# Antibody Fv variants against an AsnC/Lrp ligand-binding domain

The target was a bacterial protein containing the ligand-binding domain of an AsnC/Lrp transcription regulator, and the sequence shown may be just one domain of it.

Target sequence: MIGLILLRLEAGKEEAVLAKIKDIKGVNKVQAVFGRWDLVATVEAQDLNALTSLVIKNIRAIDGVSATETLVSTAL

The site covered a helical stretch from Leu48 to Arg60, the loop after it and a strand from Ser66 to Thr70, together with Arg8, Glu10, Arg36 and Trp37.

Starting Fv: VH: QVQLVQSGAEVKKPGASVKVSCKAFGYTFTSYAIHWVRQAPGQGLEWVGWIDPEKGTTKYAQKFQGRVTMTRDTSISTAYMELSRLRSDDTAVYYCARAGYDDFYEWLDVWGQGTMVTVSS VL: DIQMTQSPSSVSASVGDRVTIACRASQDINDNLNWYQQRPGKAPQLLIYAADNLESGVPSRFSGSGSGTDFTLTINSLQPEDFATYYCQQTLFVRLTFGGGTKLEIK

This is the structural model for those sequences.
Amino acid sequence: MIGLILLRLEAGKEEAVLAKIKDIKGVNKVQAVFGRWDLVATVEAQDLNALTSLVIKNIRAIDGVSATETLVSTAL
Amino acid sequence: QVQLVQSGAEVKKPGASVKVSCKAFGYTFTSYAIHWVRQAPGQGLEWVGWIDPEKGTTKYAQKFQGRVTMTRDTSISTAYMELSRLRSDDTAVYYCARAGYDDFYEWLDVWGQGTMVTVSS
Amino acid sequence: DIQMTQSPSSVSASVGDRVTIACRASQDINDNLNWYQQRPGKAPQLLIYAADNLESGVPSRFSGSGSGTDFTLTINSLQPEDFATYYCQQTLFVRLTFGGGTKLEIK
Repeated sequence: MIGLILLRLEAGKEEAVLAKIKDIKGVNKVQAVFGRWDLVATVEAQDLNALTSLVIKNIRAIDGVSATETLVSTAL
Repeated sequence: QVQLVQSGAEVKKPGASVKVSCKAFGYTFTSYAIHWVRQAPGQGLEWVGWIDPEKGTTKYAQKFQGRVTMTRDTSISTAYMELSRLRSDDTAVYYCARAGYDDFYEWLDVWGQGTMVTVSS
Repeated sequence: DIQMTQSPSSVSASVGDRVTIACRASQDINDNLNWYQQRPGKAPQLLIYAADNLESGVPSRFSGSGSGTDFTLTINSLQPEDFATYYCQQTLFVRLTFGGGTKLEIK
């Protein structure tokens, strides 16, 4: 399944977070954005539980990540 | 039954360190993060930090950075919080709590009984 | 860091009353808000997660509502065992933050 992870970063940590997040298994793409969020990561995981665990344990643990929100793709 | 059991009360002098333990029962210890939350007498809850027991990864509240160390021993399903350079305003009950999660939400669903740490001269 | 402001700080009410406790976040947190109950001398217990979802075993007289910055916990028929302090907690930000608490005293 595919999830979009919205990230807010601490000031001055953008480059370091980008380097770390790209190395996480399941992260396919990371894109800088403008607005209330700083990055969008595209993440592939086995299921919803695996996606949630990856966000909590791996993405939210990165030094410089201050907030995250998860969106999942649906078939419309 | 899912349970967290903490070590007993501690009395410390200013400048000392304290290490509180939190032993997990009834679930797979490495599957859920452990958070530490403290409560000074008559005061509210204050988040100290968390640890992922699987990898040992930690994150601390800004005010505790440099004074707190969170560790774990997976062979005995136990998490630890060590707070150094104690001062009188560190007097509090220290709780460990398991982070449950579902559908992208996280909450603290199982709490230890608390460990009173008293810092007095 | 994000600030979580609860009001009132304390309230006295009678058995059977309807009580409302407010929580305000300093930033938009969507529905990333939990409520905990702490009875005197006990550890906190989860009541509500994700703003309005009751934890298993929590009586239906408890309800949560709100999104964004303004959240409410409601007790619709106060019982003697509801004497406790109630805390909101945000989970949008990695460094978790609790509200200051609301002490509910039963007359």

Binder residues are labelled VH or VL and numbered sequentially along each chain; all others belong to the target. Structures were computed, as was each gain, loss or retention of binding; nothing was measured. Every mutant was made from and compared with the template, the best design up to that point.

## 1. VL V94I

VL V94I, in CDR-L3, was expected to reduce affinity sharply. The valine had packed against target Arg60, Val65 and Ser66 while hydrogen-bonding to Ser66 backbone to backbone. The mutant could not be placed reliably on the target, so crowding by the larger isoleucine was only a possible explanation.

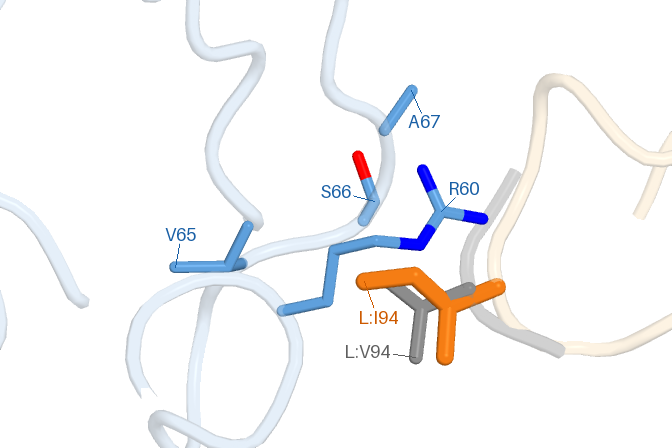
VL V94I is shown with the old side chain in gray, the new one in orange, and target Arg60, Val65, Ser66 and Ala67 in blue. Dashes in these pictures mark polar contacts in a single prediction; the description keeps to bonds found in a majority of the models.

## 2. VL F93D

By the model, VL F93D in CDR-L3 was more likely to bind, and it became the template. Aspartate kept the backbone hydrogen bond to target Arg60 but gave up the ring's packing against Arg8 and Ala67, and VL Leu92 lost its backbone bond to Thr68. These losses did not explain the gain. A negative charge may have suited the nearby arginines, although no salt bridge appeared.

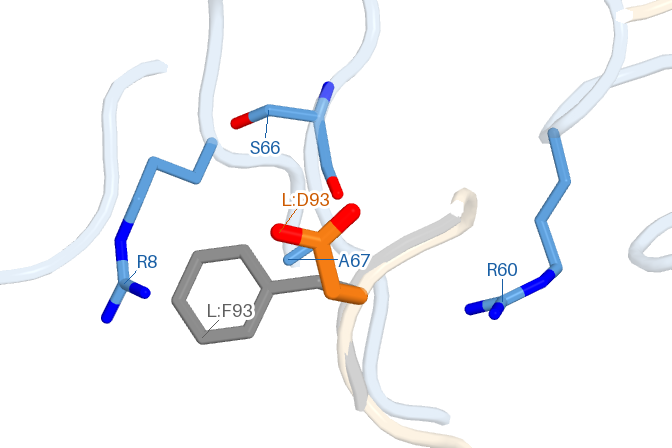
VL F93D is shown with target Arg8, Arg60, Ser66 and Ala67.

## 3. VH S31W

The CDR-H1 mutation VH S31W made binding much less likely in the model. Serine had only grazed target Lys57, and no dependable arrangement emerged with tryptophan. The large ring may not have fitted there.

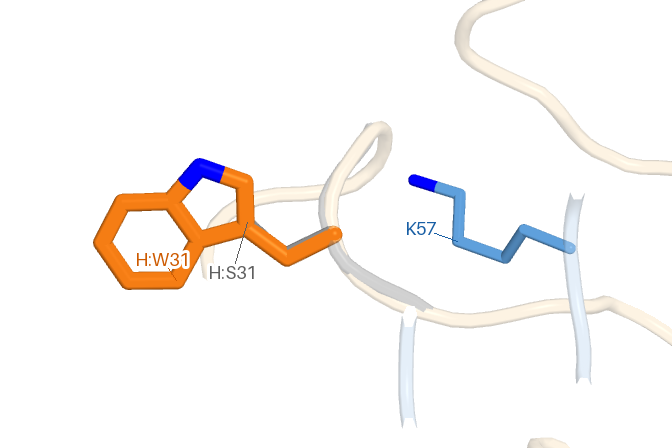
VH S31W, overlaid on the template's pose, is shown with target Lys57.

## 4. VH Y105W

A large drop in affinity was predicted for VH Y105W in CDR-H3. Tyrosine had made marginal contact with target Thr52, and the mutant's placement was uncertain, so the contacts left the result unexplained. The tyrosine may have helped shape the loop.

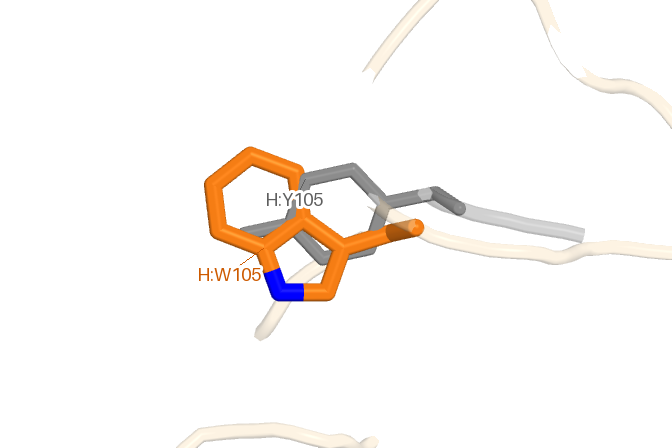
VH Y105W is shown with no target residue near enough to draw.

## 5. VH D103L

VH D103L, in CDR-H3, was expected to reduce affinity. Aspartate had rested against target Leu48, and leucine extended this contact to Leu51 and Val72. However, VH Tyr101 lost contact with Ser53, and VH Phe104 lost its Leu48 packing and its backbone hydrogen bond to Thr52. The added hydrophobic contact apparently did not repay that disturbance.

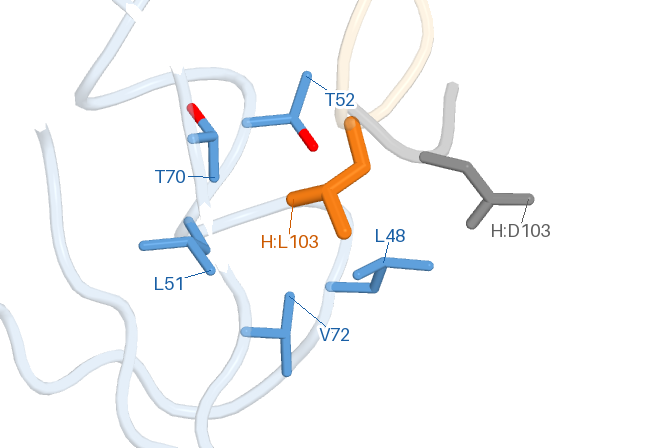
VH D103L is shown with target Leu48, Leu51, Thr52, Thr70 and Val72.

## 6. VH D103T

The model also rated VH D103T less likely to bind. Threonine kept the contact with target Leu48 and added a backbone hydrogen bond to Thr52, but VH Tyr101 and VH Phe104 suffered the same losses as with leucine. This shared pattern suggested that aspartate supported a loop shape that served its neighbours better.

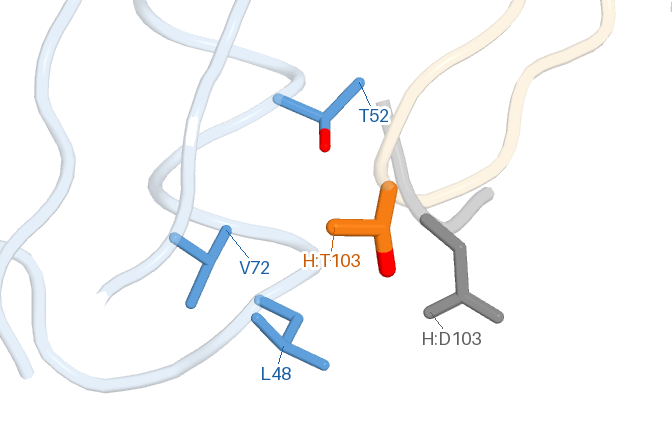
VH D103T is shown with target Leu48, Thr52 and Val72.

## 7. VL L92E

With VL L92E in CDR-L3, predicted affinity fell steeply. Leucine had hydrogen-bonded to target Arg60 through its backbone, whereas the mutant gave no trustworthy complex. Repulsion from target Glu69, or the cost of burying a charge near Trp37, could have been responsible.

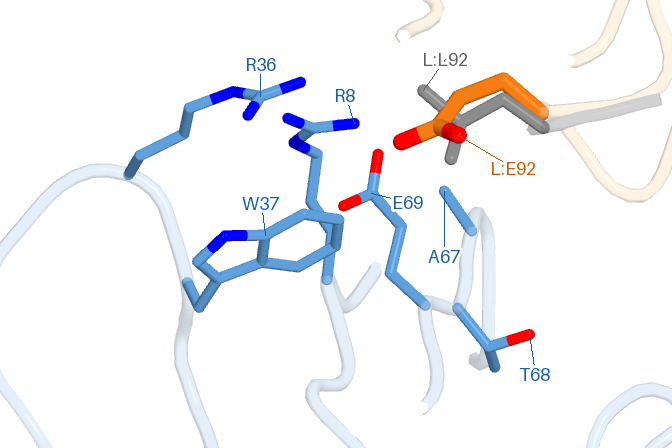
VL L92E is shown with target Arg8, Arg36, Trp37, Ala67, Thr68 and Glu69.

## 8. VL L92T

VL L92T left expected affinity about level, and the template kept leucine. Threonine preserved the backbone bond to target Arg60 and restored the one to Thr68, while VL Asn32 gained a hydrogen bond to Glu69. The extra bonds brought no clear advantage. Set beside glutamate, threonine suggested that this position tolerated neutral polarity better than negative charge.

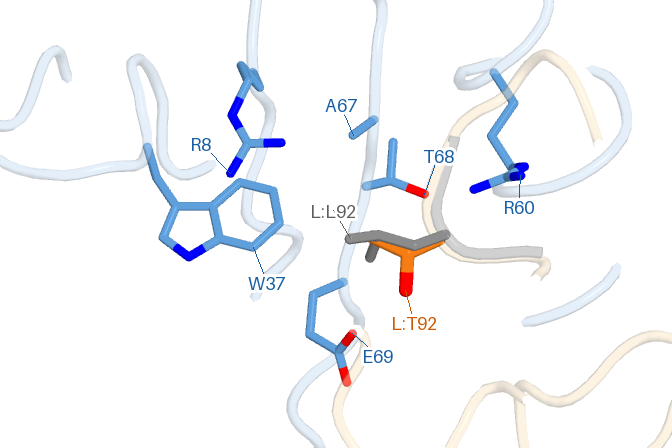
VL L92T is shown with target Arg8, Trp37, Arg60, Ala67, Thr68 and Glu69.

## 9. VH A33I

VH A33I, in CDR-H1, was expected to enhance affinity and joined VL F93D in the template. Alanine had made no lasting contact, whereas isoleucine reached target Ile56 and Lys57. VH Phe104 also gained packing against Thr52, though VH Asp52 lost its packing against Lys57. The larger aliphatic group probably filled space beside Ile56 and the nonpolar stem of the lysine.

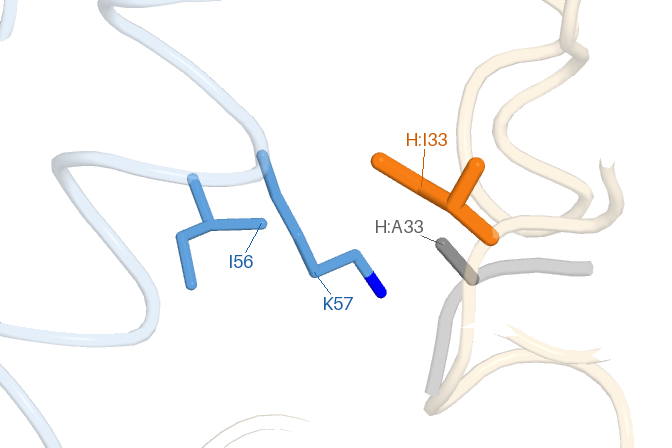
VH A33I is shown with target Ile56 and Lys57.

## 10. VH F104G

By the model, VH F104G in CDR-H3 was far more likely to bind, and it was carried forward. Phenylalanine had lain against target Leu48, Leu51, Thr52, Val55, Thr70 and Val72. Glycine exchanged all of this for a backbone hydrogen bond to Thr52. Meanwhile, VH Tyr101 gained packing and a backbone hydrogen bond with Asn49, and VH Asp52 again packed against Lys57. Less bulk, or glycine's backbone freedom, may have let the loop settle more favorably along the helix.

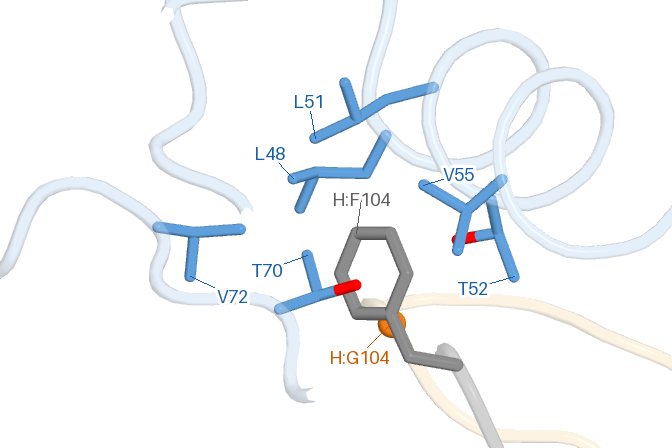
VH F104G is shown with target Leu48, Leu51, Thr52, Val55, Thr70 and Val72.

## 11. VL V94K

The model made VL V94K, in CDR-L3, far less likely to bind. Valine had fitted against target Arg60, Val65 and Ser66, but the lysine mutant had no well-defined binding mode. A positive charge beside Arg60 may have hurt, although the earlier isoleucine result pointed to a size or shape limit as well.

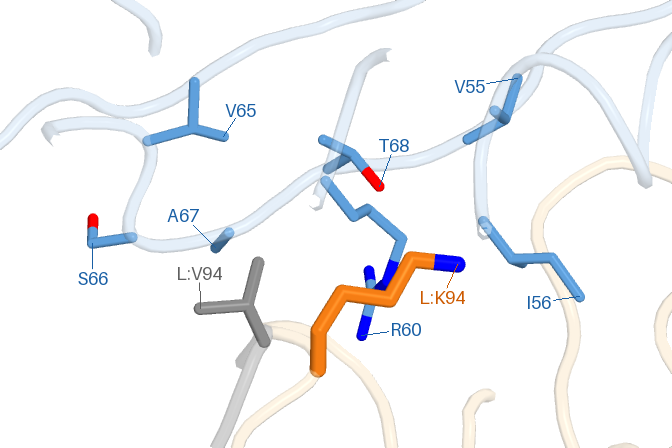
VL V94K, overlaid on the template's pose, is shown with target residues including Ile56, Arg60, Val65 and Ser66.

## 12. VH I33V

Predicted affinity was essentially unchanged by VH I33V in CDR-H1, so isoleucine stayed. Valine only brushed target Ile56 and Lys57, where isoleucine had packed. A branched aliphatic residue seemed sufficient even with lighter contact.

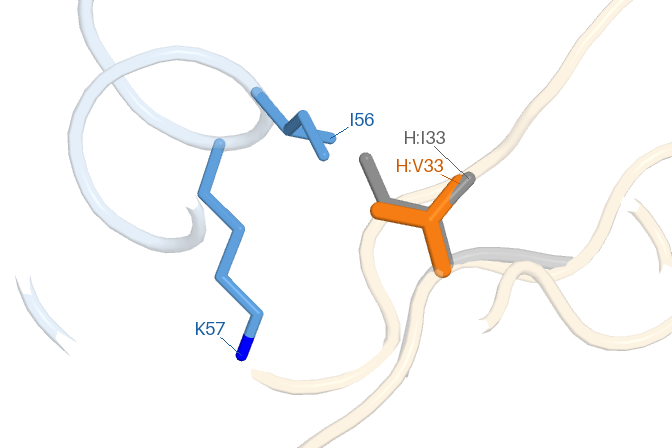
VH I33V is shown with target Ile56 and Lys57.

## 13. VL L96E

In the model, VL L96E in CDR-L3 was about as likely to bind as the template, and it was not retained. Glutamate turned leucine's glancing contact with target Arg60 into a salt bridge, while VH Glu106 lost its packing against Ile56. That loss, or the cost of desolvating the charges, may have offset the new pairing.

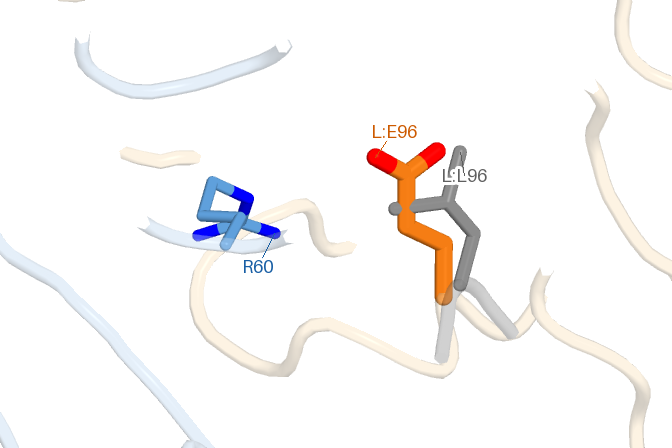
VL L96E is shown with target Arg60.

## 14. VH W50L

VH W50L, in CDR-H2, was expected to reduce affinity greatly. Tryptophan had covered target Ala61, whereas leucine made no persistent contact. VL Leu92 also lost its packing against Glu69, and VL Arg95 its salt bridge to Glu10, although VH Lys59 gained a hydrogen bond to the Arg60 backbone. The broad ring may therefore have helped position CDR-L3 too.

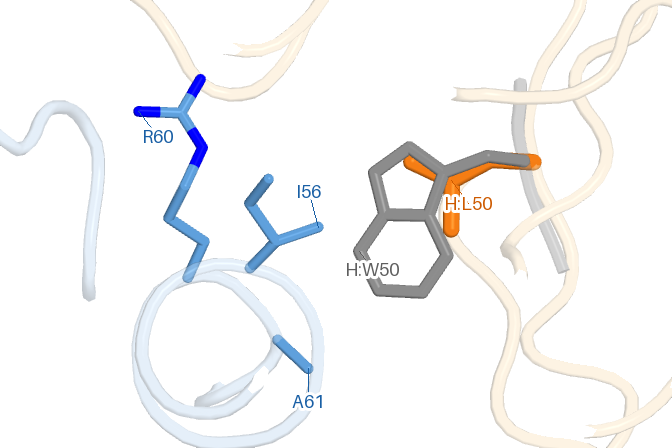
VH W50L is shown with target Ile56, Arg60 and Ala61.

## 15. VH G104L

Modelled binding became less likely with VH G104L in CDR-H3. Leucine kept the backbone bond to target Thr52 and added packing against Leu48, Thr70 and Val72, while VH Asp103 gained contact with Leu48. However, VH Tyr101 lost its packing and hydrogen bond with Asn49, and VH Asp102 lost its bond to the Asn49 backbone. Filling the hydrophobic patch appeared to cost the loop a more valuable hold on the helix.

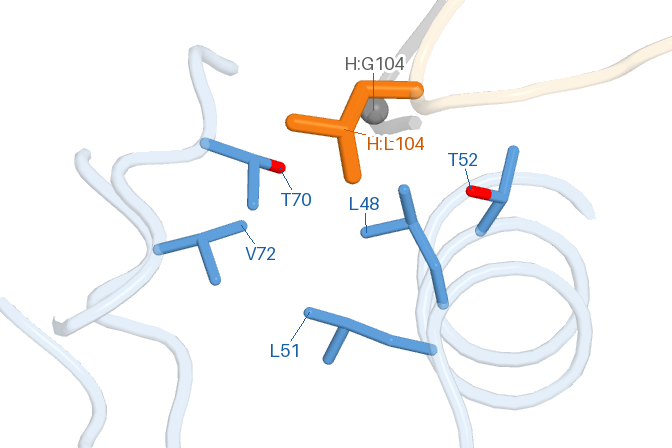
VH G104L is shown with target Leu48, Leu51, Thr52, Thr70 and Val72.

## 16. VH G104Q

For VH G104Q, the expected loss of affinity was large. Glutamine kept the bond to target Thr52 and packed only against Thr70. As with leucine, VH Asp103 gained contact with Leu48 and the same Asn49 interactions disappeared. The polar amide probably imposed a similar penalty with less hydrophobic compensation.

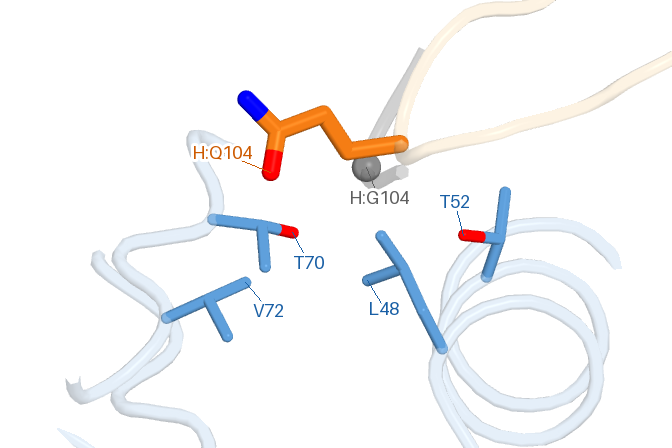
VH G104Q is shown with target Leu48, Thr52, Thr70 and Val72.

## The resulting design and the target's preferences

The best design was mutant 10, which combined VH A33I/F104G with VL F93D. By the model it was far more likely to bind than the starting Fv, and its interface was predicted with confidence.

Final Fv: VH: QVQLVQSGAEVKKPGASVKVSCKAFGYTFTSYIIHWVRQAPGQGLEWVGWIDPEKGTTKYAQKFQGRVTMTRDTSISTAYMELSRLRSDDTAVYYCARAGYDDGYEWLDVWGQGTMVTVSS VL: DIQMTQSPSSVSASVGDRVTIACRASQDINDNLNWYQQRPGKAPQLLIYAADNLESGVPSRFSGSGSGTDFTLTINSLQPEDFATYYCQQTLDVRLTFGGGTKLEIK

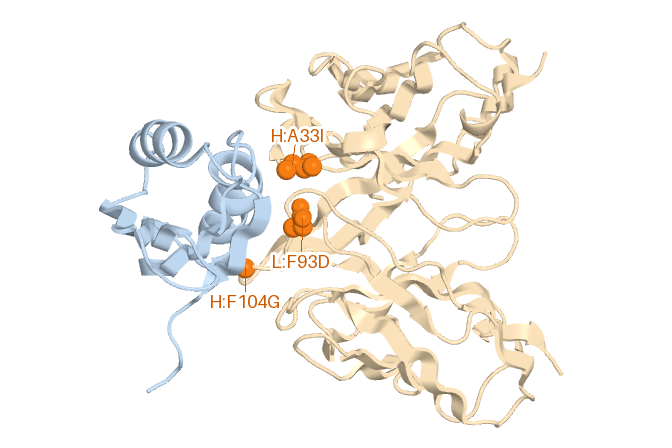
The final complex is shown with the target in pale blue, the binder in pale orange, and VH A33I/F104G and VL F93D as orange spheres.

Along the target helix, the predictions favored glycine at VH 104, with CDR-H3 hydrogen-bonding to Asn49 and Thr52, and aspartate at VH 103. Isoleucine or valine suited VH 33, opposite Ile56 and Lys57, and tryptophan suited VH 50, over Ala61. Along the strand, they favored valine at VL 94, aspartate over phenylalanine at VL 93, and uncharged leucine or threonine at VL 92. Salt bridges linked VH Asp52 and VH Glu54 to Lys57, VL Asp28 to Arg36, and VL Arg95 to Glu10, but no mutant tested these directly.

The predictions disfavored larger residues at VL 94, tryptophan at VH 31 or VH 105, leucine at VH 50, and glutamate at VL 92. They also argued against adding hydrophobic contact around target Leu48 and Val72 at the expense of CDR-H3's hydrogen bonds to the helix.